# A nanobody against a response regulator domain from Dehalococcoidia

The surface covered by this nanobody ran from an acidic helix, across a β-strand, to a second helix and its flanking loops. It belonged to a response regulatory domain-containing protein from a Dehalococcoidia bacterium. All structures and effects on binding described here were computed, and none was tested experimentally.

Target: MQEQRRVLVVGRDTDDMDTVTSTLEGSGYSVTGTLHDDIAIDLAASSEFDAILMADMTQKERTELRGEVLRKQPKIKVVQAEGPESVLTLLKQALR

Starting nanobody: EVQLVESGGGLVQAGGSLRLSCVASGIIRSFGLQAWYRQPPGNERDWVATIQRTSTSYADSVKGRFTVSRDNAKNTLYLQMNSLEPEDTATYYCWDDERNIWGQGTLVTVSS

The two are predicted to dock like this:
Amino acid sequence: MQEQRRVLVVGRDTDDMDTVTSTLEGSGYSVTGTLHDDIAIDLAASSEFDAILMADMTQKERTELRGEVLRKQPKIKVVQAEGPESVLTLLKQALR
Amino acid sequence: EVQLVESGGGLVQAGGSLRLSCVASGIIRSFGLQAWYRQPPGNERDWVATIQRTSTSYADSVKGRFTVSRDNAKNTLYLQMNSLEPEDTATYYCWDDERNIWGQGTLVTVSS
Repeated sequence: MQEQRRVLVVGRDTDDMDTVTSTLEGSGYSVTGTLHDDIAIDLAASSEFDAILMADMTQKERTELRGEVLRKQPKIKVVQAEGPESVLTLLKQALR
Repeated sequence: EVQLVESGGGLVQAGGSLRLSCVASGIIRSFGLQAWYRQPPGNERDWVATIQRTSTSYADSVKGRFTVSRDNAKNTLYLQMNSLEPEDTATYYCWDDERNIWGQGTLVTVSS
């Protein structure tokens, strides 16, 4: 089991962001959440994050952001969630 | 409507320290991400640091020298800058993620 993992969350909806952030923090993750792709790209480039979790995004938005993020940080785990309820399960799978 | 106002910029000698403040005129969510950016003269805006609750992140160029913090009671974001170098010369901006708003900036000049 690794020491506290750092997760970057990118979303579009403030209420969903609150829920996701609280859920992940409650499970021991260090969470940074943003509603904006520009910030997400900057943060991902810092190499401080184990995973980026994309929520509330269209497929086009996810594809574009994933491309930018992986160009800056090829080793970051990319997780897509359909909603707040699945985020923890998907994140645990990705970071296993 | 929330407005952000930075202060604390000025002229400082290399190796010195400076603390910037960013006061918000309205309610900022406790889970809301806030950030510092800087724009060196004639260059693009660069990310410096973020804070969300107690989680902080820093650009590699400032890691170990700069510390971001927040006083929720005063609705104020801080950037403590130590071991300043001439390359830190820039206009520093605070930014609020939820509202996508910027402050007007405060100029920091680091002389050799």

Numbering is sequential along each chain, rather than by an antibody scheme. Each mutant was built on the best design so far, the template, and compared with it.

## The strand and the loop after it

Honestly, the Q52P mutant looked like a large step backward in predicted binding. Q52, in the binder's CDR2, had lain against target T32 and G33 and hydrogen-bonded to the G33 backbone. No reliable complex emerged with proline, whose ring may have distorted the loop.

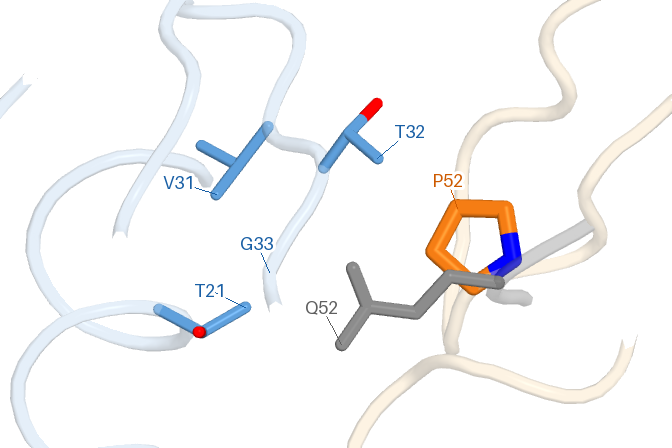
Q52P near target T32 and G33, with the old side chain gray, the new one orange and target residues blue. Here and below, any dashes link polar atoms that lie close in one sampled model; the text goes by what most predictions agree on, which may be fewer bonds.

The F31D, L33V, D97S variant, modelled with the target, was seemingly a far weaker binder. In CDR1, F31 had rested on target T14 and D18, while L33 only grazed the strand. D97, in CDR3, had hydrogen-bonded to target T34 and the L35 backbone, and through its own backbone to H36. The mutant found no convincing placement, and the blame could not be divided among its changes.

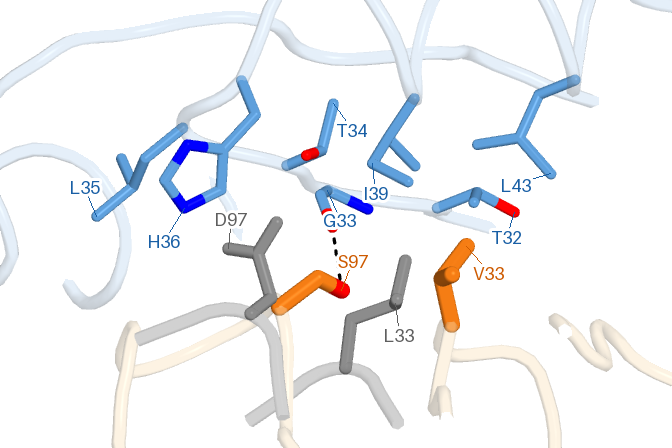
D97S and L33V beside target G33, T34, L35 and H36.

With D97Y alone in place, the binder was predicted to fall far below the template. No dependable pose remained. A bulky phenol probably could not reproduce the close hydrogen bonding of aspartate to target T34 and L35.

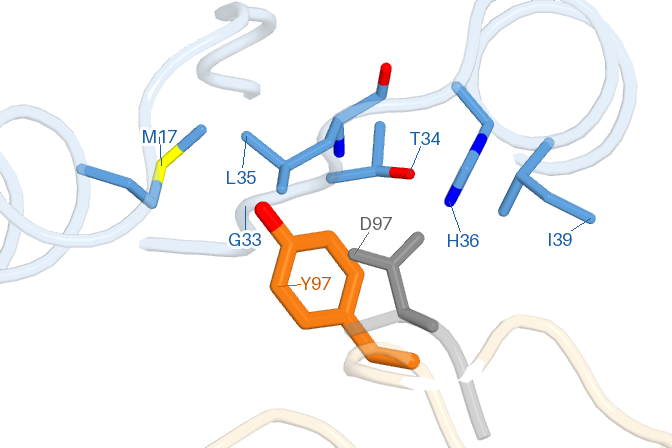
D97Y beside target T34, L35 and H36.

The D97N mutant also looked like a large step backward in the models, again without a trustworthy pose. Asparagine is nearly the same size as aspartate, but is neutral and replaces an accepting oxygen with a donating amide. The site around target T34 and L35 therefore seemed to need the carboxylate itself.

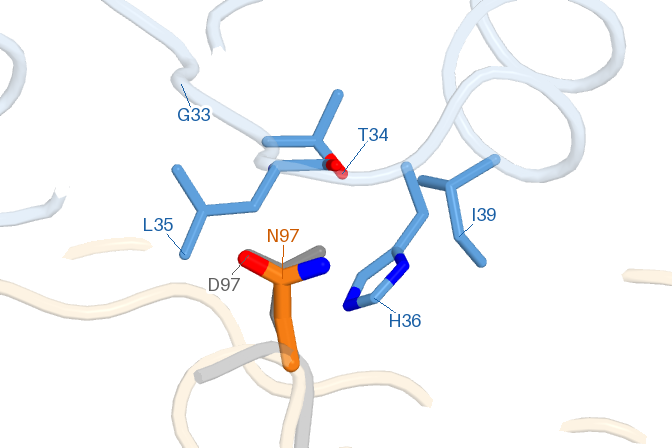
D97N laid onto the earlier design's pose, near target T34, L35 and H36.

## The strand edge and the acidic helix

The S55N, E98V, N100D variant was seemingly a stronger binder when modelled, and became the template. In CDR2, N55 kept the serine's hydrogen bond to target S30 and also reached the backbone of target V31. In CDR3, V98 touched target T14 more lightly than glutamate had, and D100 stayed against target H36. Binder R53 also gained a hydrogen bond to target T21. The longer reach of asparagine, or removal of a glutamate near an acidic helix, might have helped, but neither was isolated.

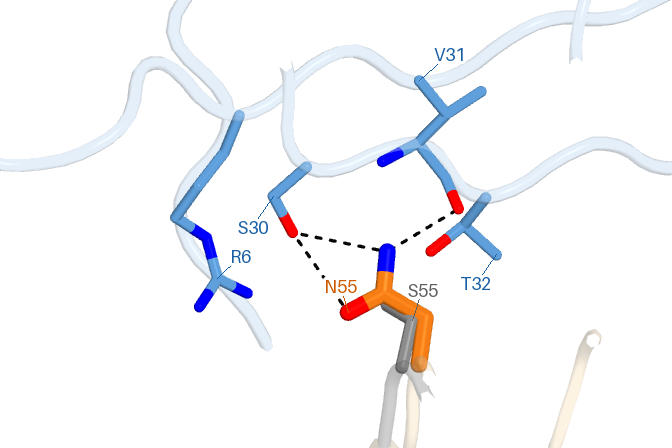
S55N beside target S30, V31 and T32.

With F31K in place, the binder was predicted to outperform the template, and this change was carried forward too. Phenylalanine had covered target T14, M17 and D18, whereas lysine merely brushed D18. Elsewhere, binder W47 settled onto target D42 and binder T50 onto target I39, while other contacts lapsed. The local contacts did not explain the gain, though a positive charge may have suited this acidic helix.

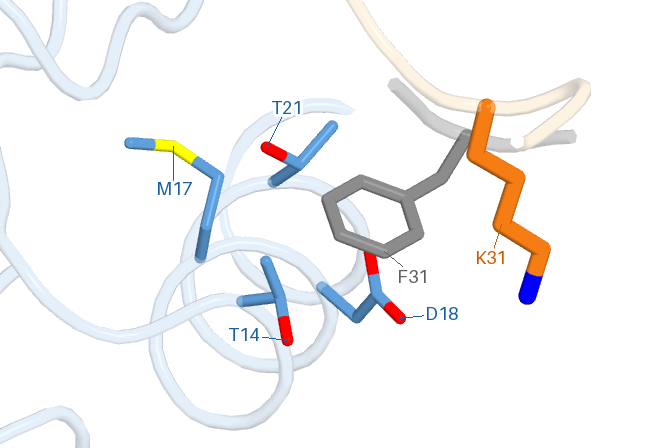
F31K beside target T14, M17 and D18.

The R29S mutant looked like a wash in predicted binding. Binder R29, in CDR1, had formed a salt bridge with target D18, and serine made no lasting contact. That bridge apparently contributed little, as is common when water competes for the charges.

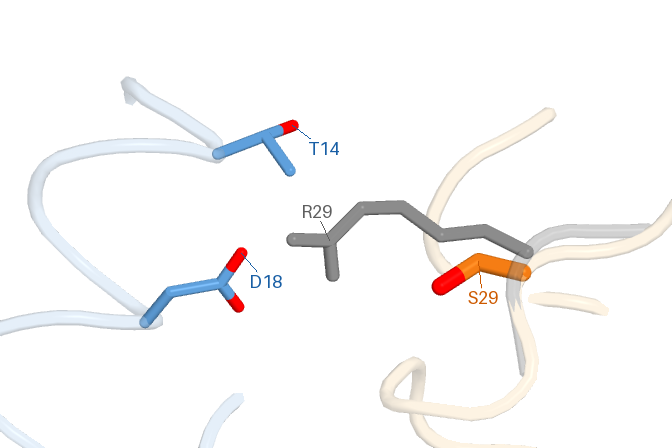
R29S near target T14 and D18.

The N55T variant, modelled in the complex, was seemingly no different as a binder. Threonine gave up the hydrogen bond to the target V31 backbone and only skimmed the strand, while binder D60 gained one to target S47. The V31 bond thus looked dispensable, which cautioned against crediting it for the earlier gain. The template kept N55.

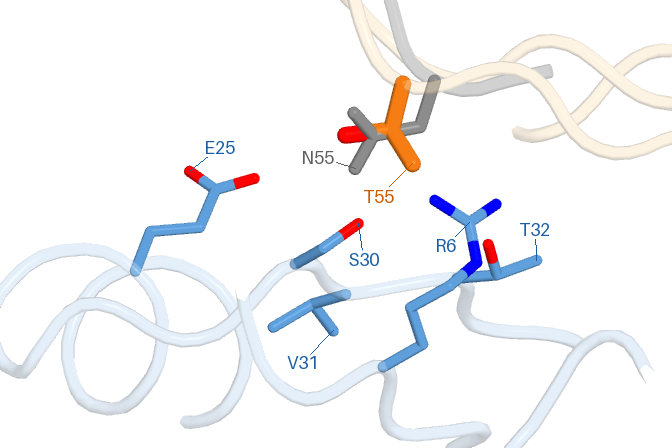
N55T near target S30, V31 and T32.

## CDR2 between the strand and the helices

With S57N in place, the binder underperformed the template in the prediction. Serine had hydrogen-bonded to target R6 and E48. Asparagine kept R6, exchanged E48 for T32 and leaned on target L43, while binder K63 lost its salt bridge to target E48. The new contacts apparently did not repay those lost.

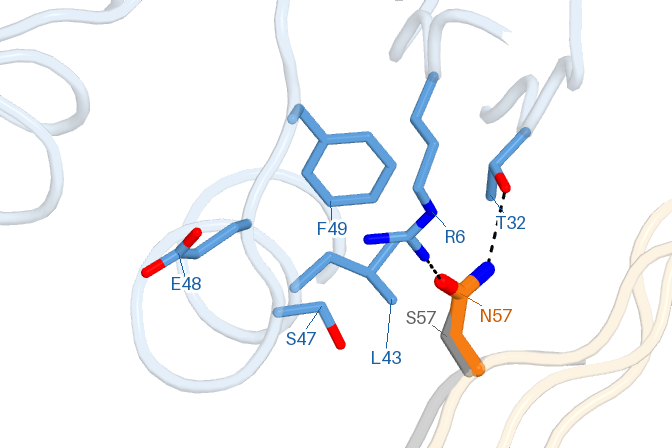
S57N among target R6, T32, L43 and E48.

The S57H mutant looked like an improvement in predicted binding, and became the template. Histidine let go of target R6 and E48, but hydrogen-bonded to T32 and S47 and nestled against both, as well as L43 and F49. The bridge from binder K63 disappeared here too, so its loss alone could not explain the asparagine result. The likely advantage was a flat ring that filled a partly hydrophobic hollow while satisfying its polar rim.

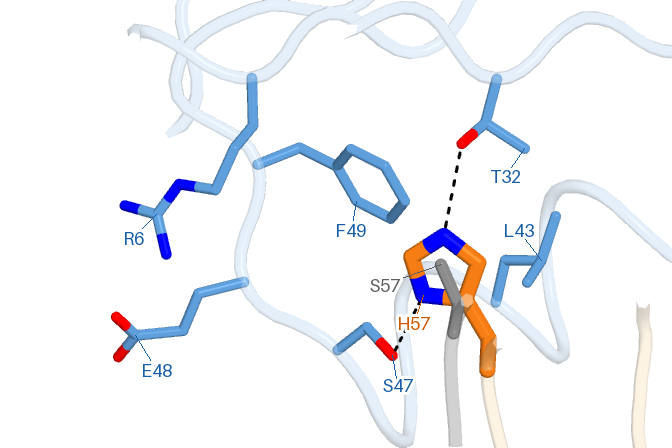
S57H among target T32, L43, S47 and F49.

The modelled R53S variant was seemingly no different as a binder. Arginine had lain along target E25 and formed a salt bridge with it, whereas serine held no persistent contact. This ion pair, too, appeared expendable.

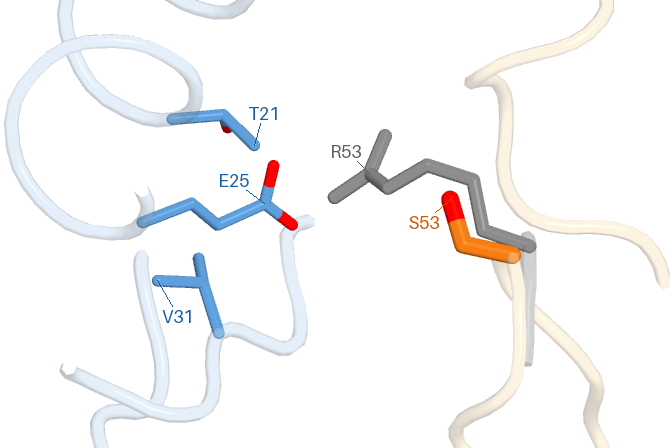
R53S near target T21 and E25.

With H57E in place, the binder was expected to underperform the template. Glutamate formed a salt bridge with target R6 and still touched F49, but abandoned T32, L43 and S47. Binder W47 and T50 also slipped off target I39. As with asparagine, the hollow was probably less well filled, and a charge pair did not compensate.

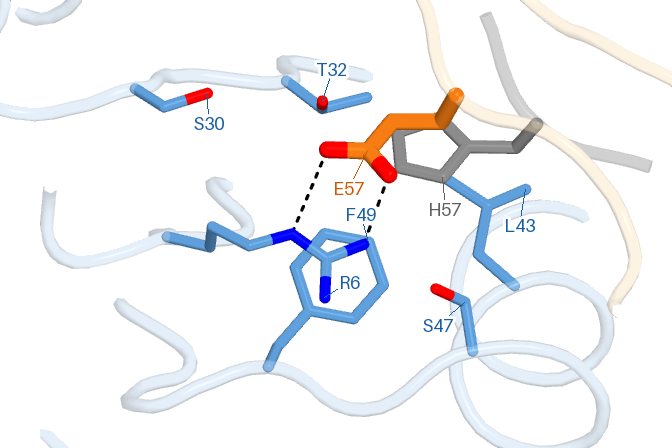
H57E among target R6, T32, S47 and F49.

Honestly, the Q52D mutant looked like a wash in the models. Aspartate traded glutamine's hydrogen bond and packing at target G33 for similar contacts with T32. Since the original bond was replaceable, proline had more likely failed through its shape or its inability to hydrogen-bond to the strand at all.

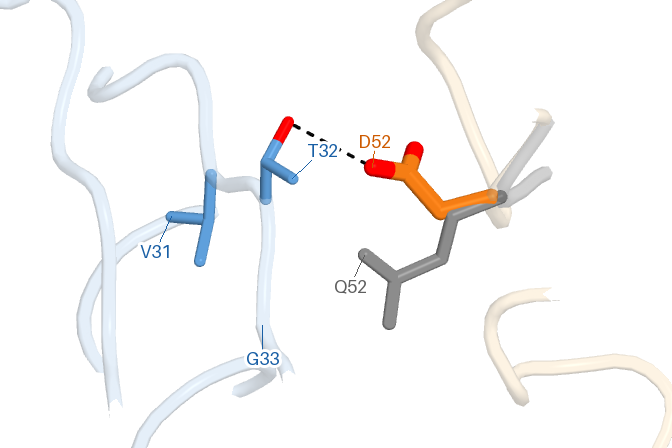
Q52D beside target T32 and G33.

The R53N variant, modelled with the target, seemingly bound no differently. Asparagine replaced the salt bridge to target E25 with a neutral hydrogen bond. As with serine, the position appeared not to need a positive charge.

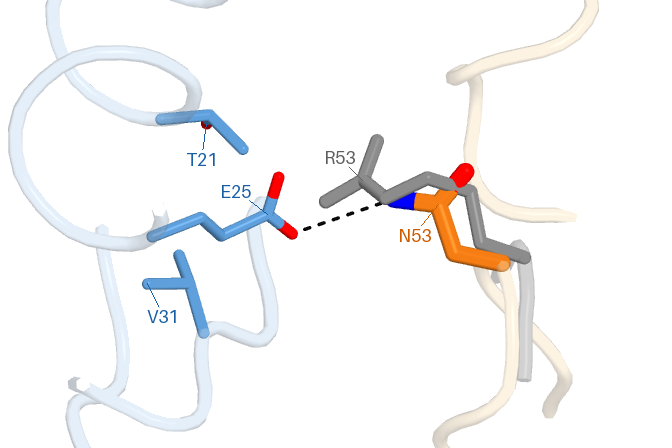
R53N near target T21 and E25.

## The H36–I39 patch and the rim

With A35T, W95Q and D100E in place, the binder was predicted to underperform the template. Binder T35, like alanine, scarcely reached target I39. In CDR3, W95 had covered target H36 and I39, and D100 had rested on H36, but neither replacement held a contact. Binder W47 and T50 also left I39. Losing the broad indole was a plausible cause, though it was never tested alone.

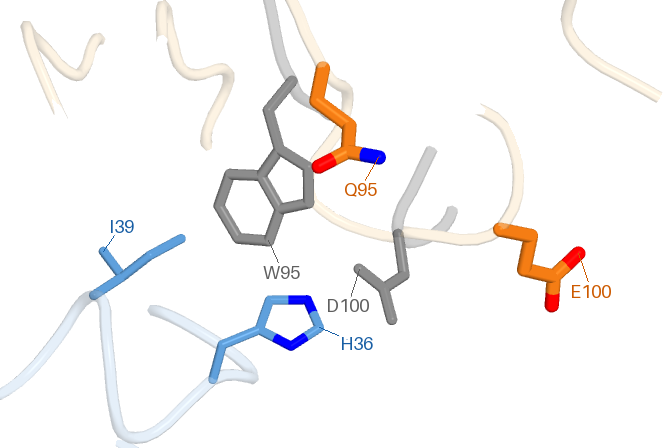
W95Q and D100E near target H36 and I39.

The A35D mutant looked like a large step backward computationally, yielding no credible complex. Binder A35 had only just touched target I39. Aspartate probably buried a charge beside that hydrophobic side chain, or disturbed the nanobody's own packing.

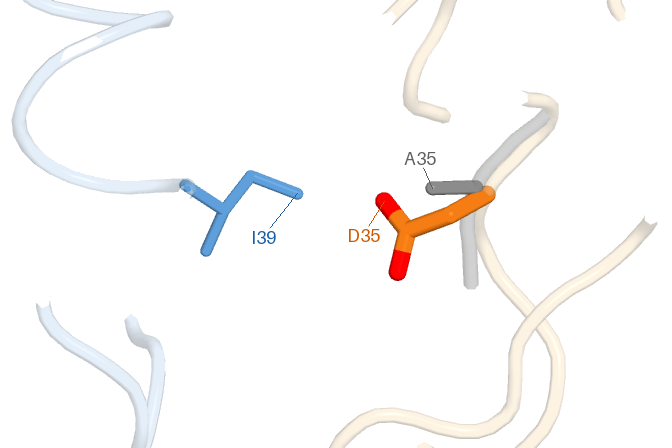
A35D laid onto the earlier design's pose, near target I39.

The R29S variant, now modelled on the template carrying H57, was seemingly no different as a binder. Here arginine had touched target T14 and formed salt bridges with D15 and D18. Serine shed all of this at no evident cost, so even the richer network seemed to add little.

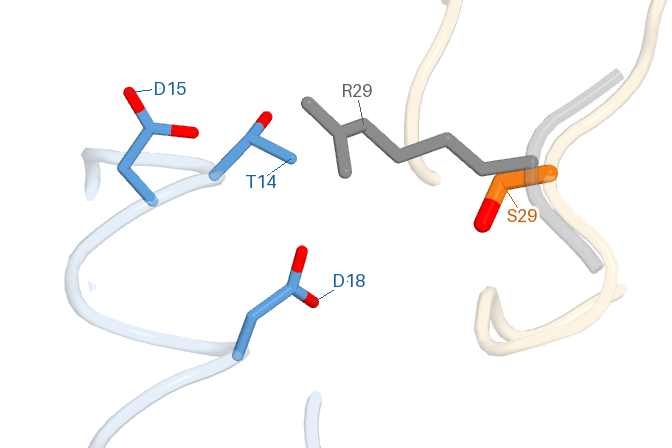
R29S near target T14, D15 and D18.

With R29W, L33F and A59I in place, the binder was predicted to fall far below the template, and it could not be placed reliably. R29 had faced the acidic helix, L33 had lightly touched the target's strand and I39, and A59, in CDR2, had grazed target S46. The bulkier replacements may have crowded the interface, but no single change could be blamed.

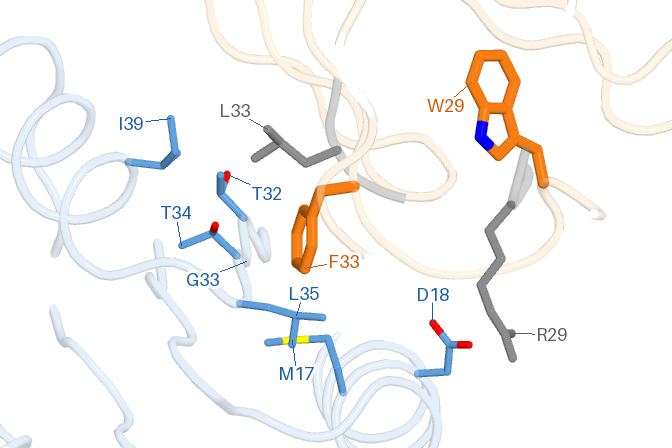
L33F and R29W near target D18, G33, T34 and I39.

The R53K mutant looked like a wash in predicted binding. Lysine preserved both the packing and the salt bridge at target E25, in keeping with the tolerance this position had shown for serine and asparagine.

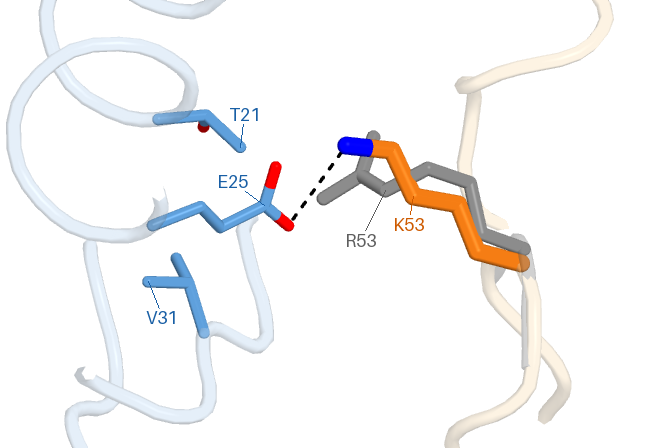
R53K near target T21 and E25.

## The interface as a whole

The best design carried F31K, S55N, S57H, E98V and N100D. It was predicted to bind far better than the starting nanobody, and its interface was modelled with confidence.

Final nanobody: EVQLVESGGGLVQAGGSLRLSCVASGIIRSKGLQAWYRQPPGNERDWVATIQRTNTHYADSVKGRFTVSRDNAKNTLYLQMNSLEPEDTATYYCWDDVRDIWGQGTLVTVSS

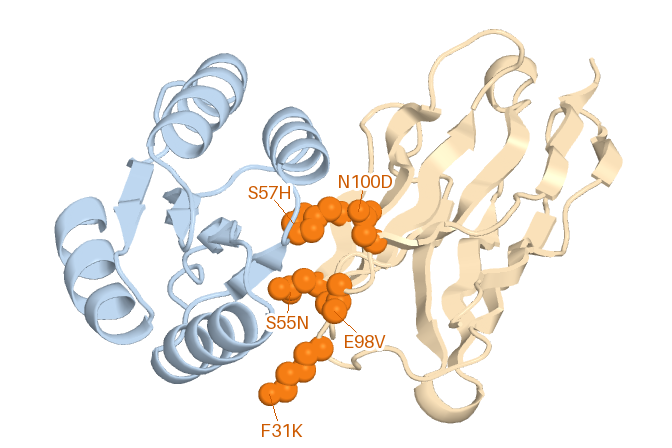
The final complex, with the target pale blue, the binder pale orange and side chains that differ from the start as orange spheres.

The predictions favored aspartate at binder position 97, hydrogen-bonding to target T34, L35 and H36, and histidine at 57, filling the hollow lined by target T32, L43, S47 and F49. Binder W47 and W95 supplied broad aromatic surfaces around target I39 and looked worth keeping, although neither was changed alone. Lysine was preferred to phenylalanine at binder 31, facing the acidic helix, while V98 and D100 were supported only as part of a group.

Along the strand, the models accepted glutamine or aspartate at binder 52 and asparagine or threonine at 55. The salt bridges from binder 29 and 53 appeared optional. The predictions argued against proline at binder 52, aspartate at 35, asparagine or glutamate at 57, and asparagine or tyrosine at 97. Overall, they favored a close fit and well-placed hydrogen bonds at the center of the site over ion pairs at its edge.